The starting design is a nanobody with no reliably predicted way of sitting on its target, an anti-sigma factor antagonist from Chlorobiaceae. Every structure here, like every gain, loss or tie, is computed rather than measured.

Target sequence: MIISENTFNNITVIALQGTLDARNAPQLKQFNSAGAAANSIVINLSEVDFLDSSGLGAIVSITRLKRSQGGDVILACMNDKVRNVFEITHVYKLFDIYDDVEAATLNAEKKQTSL

Starting nanobody: QVQLVESGGSLVQPGGSLRLSCAASGRTSDIKSMGWFRQAPGKEREFVAAIQLYNDRTNYADSAKGRFTLSRDNTKNTVYLQMNSLKPDDTAVYYCAAAERFYRFTSAEDYDYWGQGTQVTVSS

Residues are numbered sequentially along each chain, not by an antibody scheme. Each mutant is made from, and compared with, the current lead, meaning the best design so far.

What happens when the binder's Tyr54 goes to Asn in the CDR2 loop, with Phe102 to Leu and Asp110 to Ser in CDR3? With no settled starting pose, the old residues have no assignable contacts. The mutant comes out behind in the prediction. It has no settled pose either, so contacts cannot explain the loss.

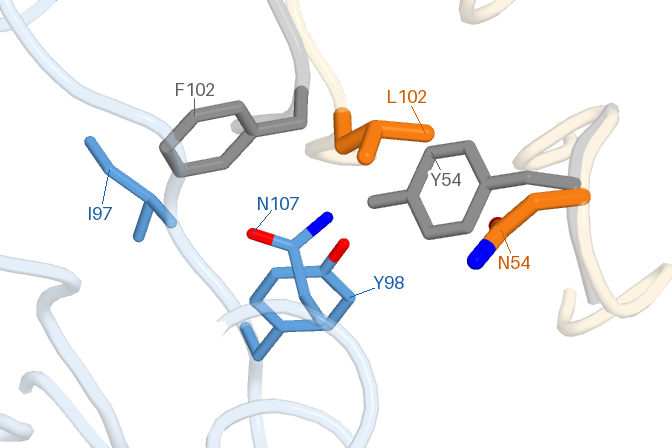
Phe102 to Leu and Tyr54 to Asn, with the old binder laid onto the new pose, old side chains gray, new ones orange, and target Ile97, Tyr98 and Asn107 blue. Throughout, dashed lines are the polar contacts of just the one model drawn; a bond that most other predictions lack is treated as absent in the text.

How does the same unplaced design respond to Asn55 to Arg and Arg57 to Asn in CDR2, plus Arg104 to Gly in CDR3? This mutant is expected to be a stronger binder and becomes the current lead. Arg55 forms a salt bridge with target Asp96, lies against Lys93, Leu94 and Phe95, and hydrogen-bonds to the Leu94 backbone, although the target's positive Arg67 and Lys111 are close. Asn57 touches target Asp96 and hydrogen-bonds to Tyr98, while Gly104 has no steady partner. CDR2 plausibly now complements this stretch, but no swap is isolated.

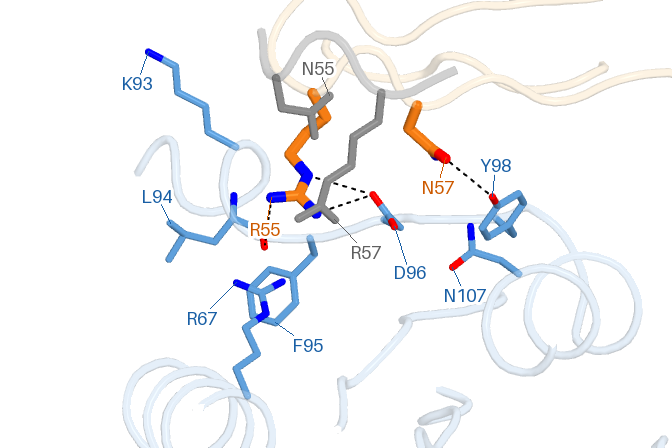
Asn55 to Arg and Arg57 to Asn, beside target Lys93, Leu94, Phe95, Asp96 and Tyr98.

What about Tyr103 to Trp, where CDR3 rests against target Arg83? The swap is expected to help and is kept. Trp103 rests on the same arginine, while binder Asn57 loses its hydrogen bond to target Tyr98. The larger ring probably offers the positively charged side chain a better surface.

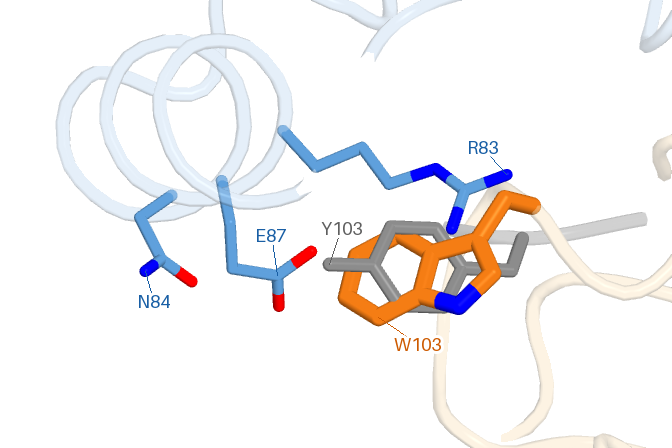
Tyr103 to Trp, near target Arg83, Asn84 and Glu87.

Binder Tyr54 leans on target Tyr92 and Lys93, and binder Phe102 nestles among target Met78, Arg83, Phe86, Glu87, Tyr92 and Ile97. What follows from Tyr54 to Arg and Phe102 to Lys? The mutant is expected to be a far weaker binder and has no dependable pose. Burying a charge in a largely greasy pocket, and placing another beside target Lys93, could both be costly.

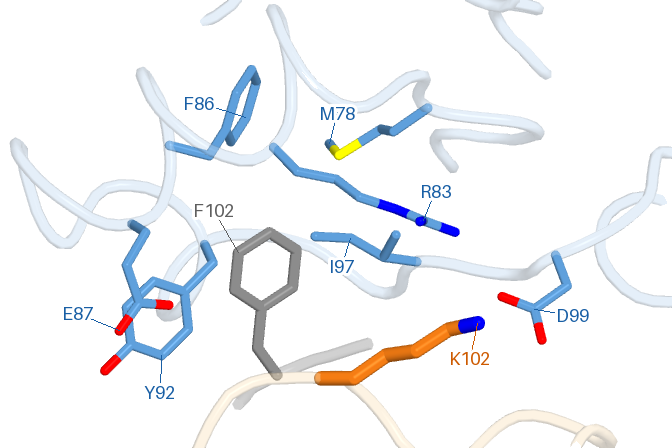
Phe102 to Lys, laid onto the earlier pose among target Met78, Phe86, Tyr92 and Ile97.

How does Phe102 to Leu fare in that pocket, paired with Thr106 to His, at a CDR3 residue that hydrogen-bonds to target Asp99? The pair comes out far behind in the prediction. Leu102 touches only target Glu87 and Tyr92, with a backbone hydrogen bond to the former. His106 merely grazes target Asp99, and binder Lys32 loses its salt bridge to target Glu87. An underfilled pocket and lost polar contacts may share the blame.

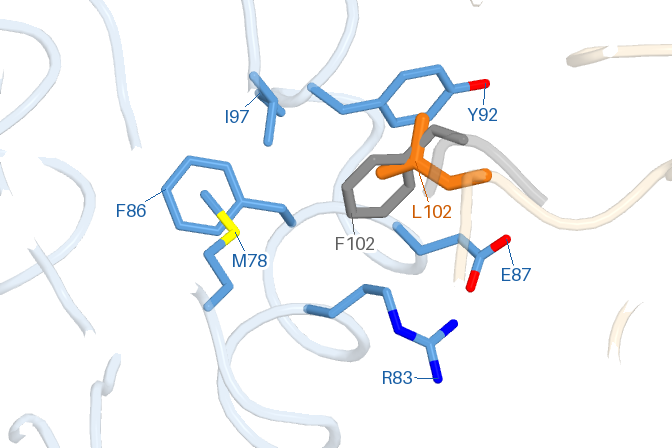
Phe102 to Leu, with target Met78, Arg83, Phe86, Glu87, Tyr92 and Ile97.

In CDR2, Gln52 hydrogen-bonds to the target's Ile97 backbone; in CDR3, Phe105 lies against target Tyr98 and Asp110 has no lasting contact. What do Gln52 to Asn, Phe105 to Asn and Asp110 to Asn do? The mutant comes out about level in the prediction and is not kept. Asn52 and Asn110 have no steady partners, and Asn105 just brushes target Asp99. Binder Arg101 now meets target Arg83 despite their like charges. The lost contacts may be dispensable, or their loss offset.

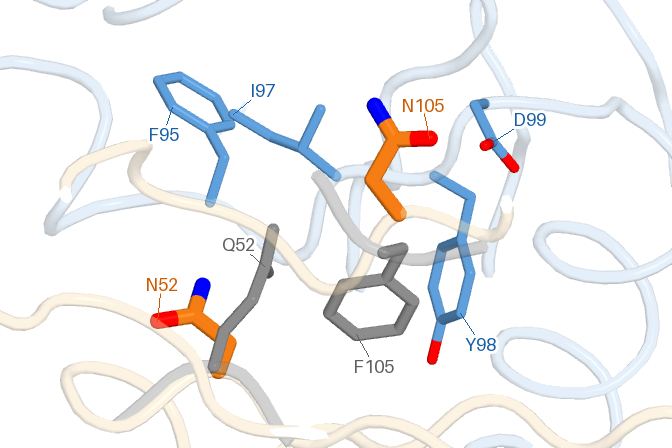
Phe105 to Asn and Gln52 to Asn, near target Phe95, Ile97, Tyr98 and Asp99.

What if Arg55 goes to Asn and Trp103 to Tyr, replacing the arginine that runs from target Lys93 to Asp96 and the ring on target Arg83? These reversions are expected to hurt badly. Tyr103 still meets target Arg83, but Asn55 makes only a hydrogen bond to target Asp96. Since the earlier gain from Trp103 was more moderate, losing the arginine's salt bridge and backbone hydrogen bonds probably adds to the damage.

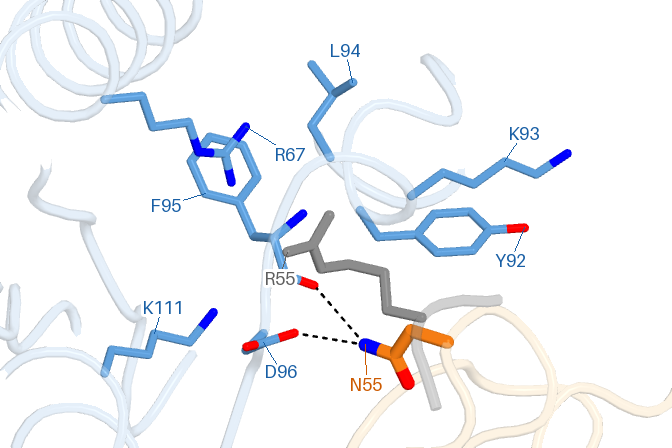
Arg55 to Asn, alongside target Lys93, Leu94, Phe95 and Asp96.

Ser33 in CDR1 has no steady target contact, while Gln52 reaches the target's Ile97 backbone. Where do Ser33 to Val and Gln52 to Asn leave the design? It comes out ahead in the prediction, and both swaps join the current lead. Neither new residue holds onto the target. Binder Asn57 regains its hydrogen bond to target Tyr98, and the binder's Gly104 backbone gains one to target Asp99. Meanwhile, binder Thr106 and Arg55 lose theirs to target Asp99 and Phe95, respectively. The benefit may be indirect, through loop shape.

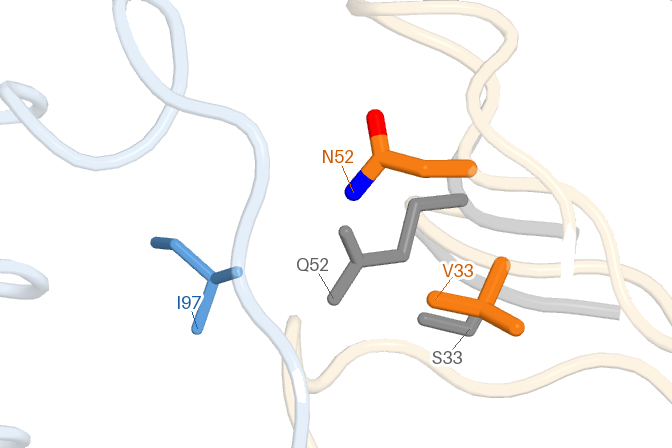
Gln52 to Asn and Ser33 to Val, with target Ile97.

What comes of Tyr54 to Thr, Arg55 to Gly and Asn57 to Ile? Together the old residues cover the target from Tyr92 to Asp96, plus Tyr98, with Arg55 now bridging to both target Asp72 and Asp96. The mutant is expected to be a much weaker binder, and it cannot be placed with confidence. Removing a ring, a charge and a hydrogen-bonding amide likely strips CDR2 of its grip.

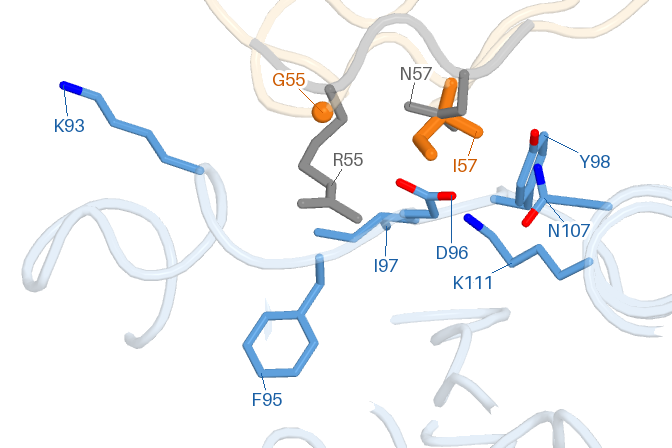
Arg55 to Gly and Asn57 to Ile, laid onto the earlier pose by target Lys93, Phe95, Asp96 and Tyr98.

Lys32 in CDR1 pairs with target Glu87 and touches Tyr92; in CDR2, Tyr54 meets target Tyr92 and Lys93, and Asn59 meets target Tyr98. How do Lys32 to Asn, Tyr54 to Glu and Asn59 to Glu fare? They come out far behind in the prediction, with no reliable pose. Besides the loss of a salt bridge and a ring, added negative charge may suit the target's aspartate-rich loop poorly.

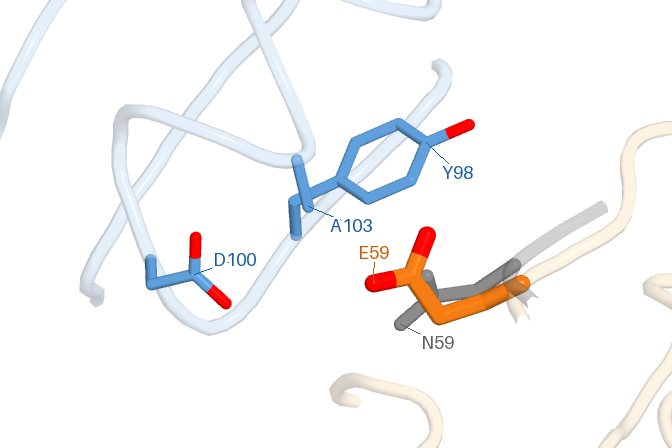
Asn59 to Glu, near target Tyr98, Asp100 and Ala103.

What is the effect of Tyr54 to Phe, against target Tyr92 and Lys93, with Asn57 to Gln, against target Asp96 and Tyr98? The pair is expected to hurt greatly. Both keep their neighbors, but Gln57 hydrogen-bonds to the target's Ile97 backbone instead of Tyr98. Binder Arg55 gains hydrogen bonds to the target backbone at Leu94 and Phe95, and binder Phe105 leaves target Tyr98. These shifts do not readily explain so large a loss, though the hydroxyl or the amide's reach may matter.

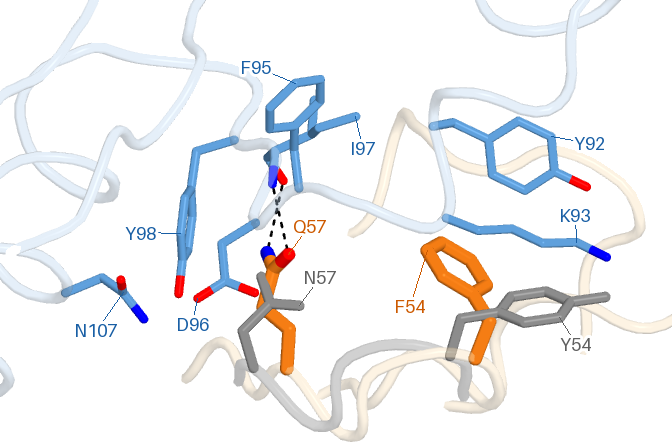
Asn57 to Gln and Tyr54 to Phe, beside target Tyr92, Lys93, Asp96, Ile97 and Tyr98.

What do Lys32 to Gln, Arg55 to Trp and Phe102 to Asn do? The first two old residues form salt bridges with the target's acids, and the third occupies the pocket by target Phe86. The mutant is expected to be a far weaker binder. No convincing pose emerges, probably because all three loops give up an anchor at once.

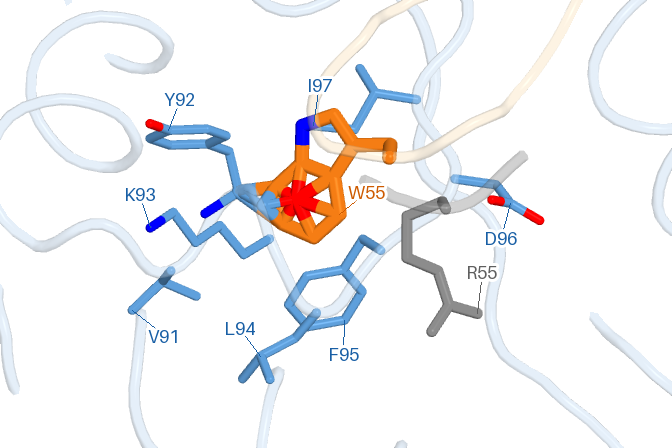
Arg55 to Trp, alongside the target stretch from Val91 to Ile97.

Binder Lys32 pairs with target Glu87, Asn57 hydrogen-bonds to target Tyr98, and Phe105 touches that tyrosine while its backbone bonds to target Asp99. What about Lys32 to Ser, Asn57 to Thr and Phe105 to Trp? The mutant comes out behind in the prediction. Ser32 only skims target Tyr92, and Trp105 hardly reaches target Ile97 and Tyr98. Binder Thr57 and Asn52 gain hydrogen bonds to target Asp96, but the binder's Thr58 backbone releases target Tyr98 and Phe102 leaves target Met78. The new bonds apparently cannot repay the lost salt bridge and looser fit.

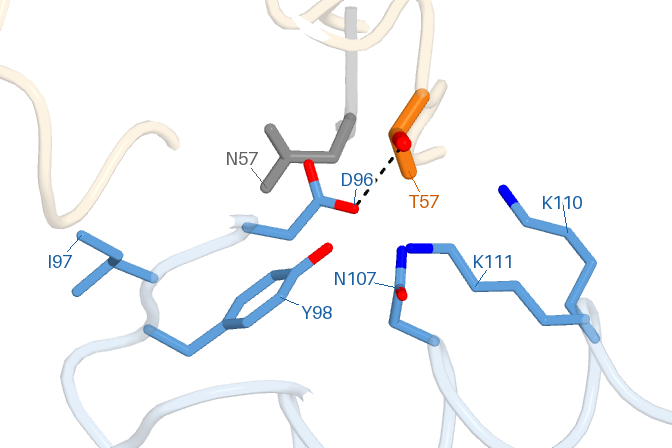
Asn57 to Thr, near target Asp96, Ile97 and Tyr98.

How does the current lead take Tyr54 to Pro, Asn57 to Thr and Phe102 to Trp, at its contacts with target Lys93, Tyr98 and the Phe86 pocket, respectively? The combination is expected to hurt severely, and it leaves no trustworthy pose. Proline may distort CDR2, and tryptophan may overfill the pocket, but the effects cannot be separated.

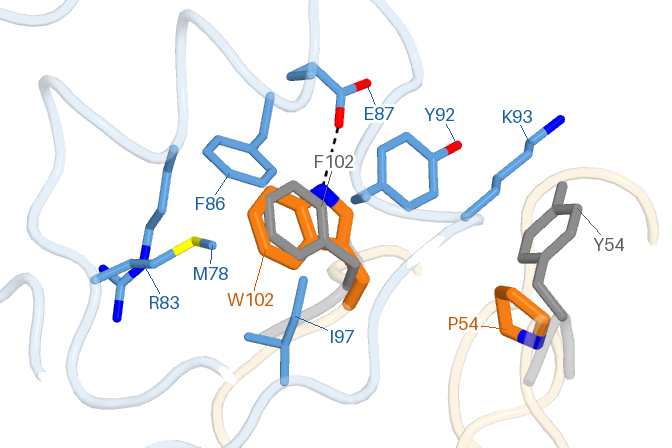
Phe102 to Trp and Tyr54 to Pro, among target Met78, Phe86, Tyr92, Lys93 and Ile97.

Binder Arg55 pairs with target Asp72 and Asp96, Asn57 bonds to target Tyr98, and the Gly104 backbone bonds to target Asp99. What follows from Arg55 to Phe, Asn57 to Arg and Gly104 to Lys? The mutant comes out far behind in the prediction and has no clear placement. As in the starting design, positive charges at binder positions 57 and 104 seem no substitute for one at 55.

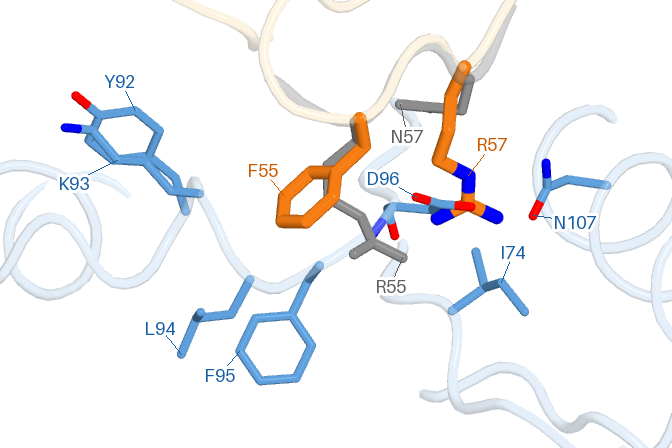
Arg55 to Phe and Asn57 to Arg, laid onto the earlier pose near target Lys93, Leu94, Phe95 and Asp96.

What if Asn57 stays, while those same partners of the target's aspartates change by Arg55 to Trp and Gly104 to Phe? This is expected to be a much weaker binder, again without a settled pose. Tryptophan cannot form salt bridges, and a ring in place of glycine may crowd or reshape CDR3.

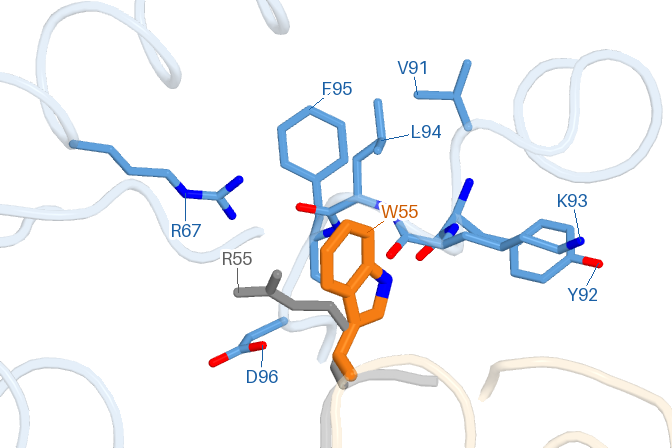
Arg55 to Trp, laid onto the earlier pose beside target Arg67, Lys93, Phe95 and Asp96.

What does Phe105 to Asn do alone, where the ring touches target Tyr98 and the backbone bonds to target Asp99? The swap is expected to hurt. Asn105 makes only glancing contact with target Asp99, which also loses its bond to the binder's Gly104 backbone and gains one to that of Thr106. Lost ring packing may contribute, though the earlier tie involving this swap suggests its cost depends on context.

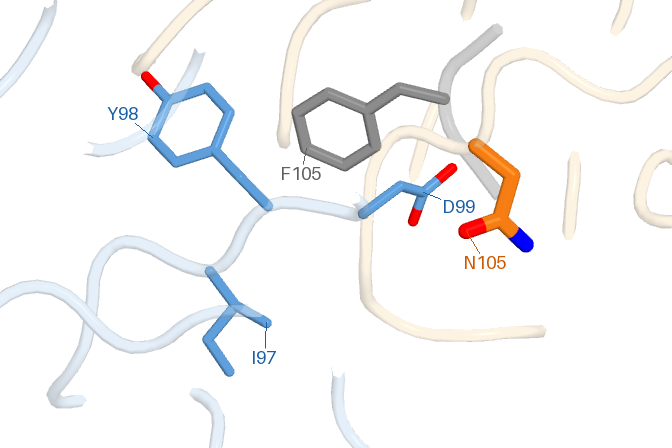
Phe105 to Asn, with target Ile97, Tyr98 and Asp99.

What about Glu100 to Gly, at a CDR3 position with no lasting target contact? Predicted binding is essentially unchanged, and the current lead stays. Gly100 has no steady partner either, which may explain the tie. Elsewhere, binder Lys65 now touches target Leu106, while binder Phe105 slips off target Tyr98.

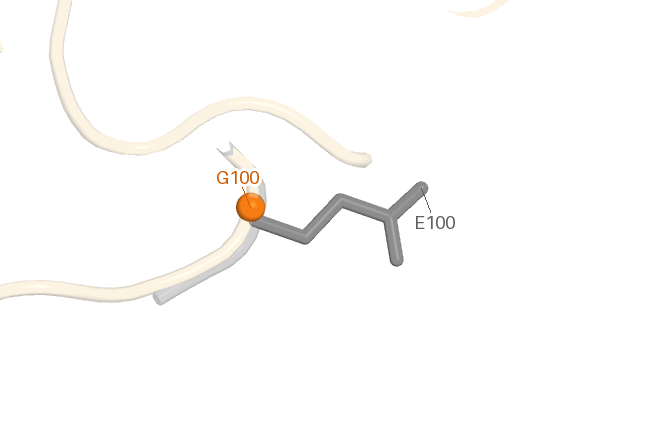
Glu100 to Gly, with no target residue close enough to be drawn.

What happens when Glu100 to Gly, Phe105 to Asn and Asp110 to Asn come together? Of these CDR3 residues, only Phe105 steadily meets the target, at Tyr98 and Asp99. The mutant comes out ahead in the prediction, and all three swaps are kept. Asn105 retains the backbone hydrogen bond to target Asp99, Gly100 and Asn110 have no steady contacts, and binder Arg55 settles against target Asp96. Removing two acids may ease the approach to the target's acidic loop or reshape CDR3, but the contacts do not establish a cause.

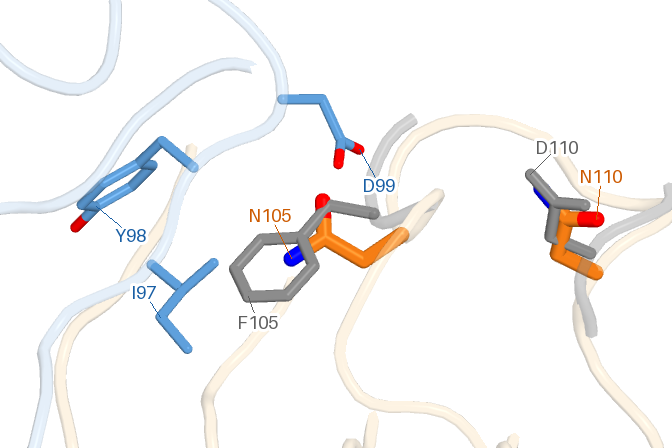
Phe105 to Asn and Asp110 to Asn, with target Ile97, Tyr98 and Asp99.

That mutant is the best design overall. It has a confidently modelled interface and is expected to be a far stronger binder than the start, from which it differs by Val33, Asn52, Arg55, Asn57, Gly100, Trp103, Gly104, Asn105 and Asn110.

Final nanobody: QVQLVESGGSLVQPGGSLRLSCAASGRTSDIKVMGWFRQAPGKEREFVAAINLYRDNTNYADSAKGRFTLSRDNTKNTVYLQMNSLKPDDTAVYYCAAAGRFWGNTSAENYDYWGQGTQVTVSS

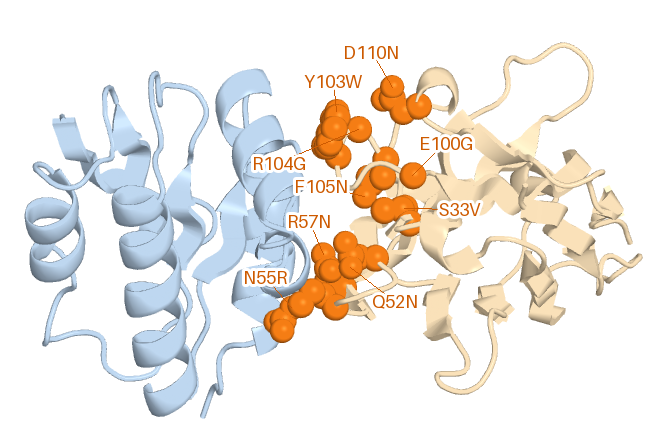
The whole final complex, with the target pale blue, the binder pale orange and side chains that differ from the start as orange spheres.

For this target, the predictions favor a binder that holds two neighboring patches. On the first, they favor phenylalanine at binder position 102, filling the pocket lined by target Met78, Phe86, Tyr92 and Ile97, and tryptophan at 103 against target Arg83. Binder Lys32 adds a salt bridge to target Glu87. Of these preferences, only the tryptophan rests on an isolated swap.

On the second patch, the target stretch from Tyr92 to Asp99, they favor tyrosine at binder position 54, a long, positive arginine at 55 to reach target Asp72 and Asp96, and a short amide at 57 to hydrogen-bond with target Tyr98. Binder Thr58 and Asn59 also meet that tyrosine, while the backbones of binder Gly104 and Asn105 hold target Asp99. Val33 with Asn52 is favored as a pair, and Asn105 comes out ahead only alongside both Gly100 and Asn110.

The predictions argue against replacing the binder's Lys32, Tyr54, Arg55, Asn57 or Phe102, or putting bulk at position 104. Every mutant that does so falls behind, even with chemically similar replacements, although each carries several swaps and the cost of any one remains uncertain.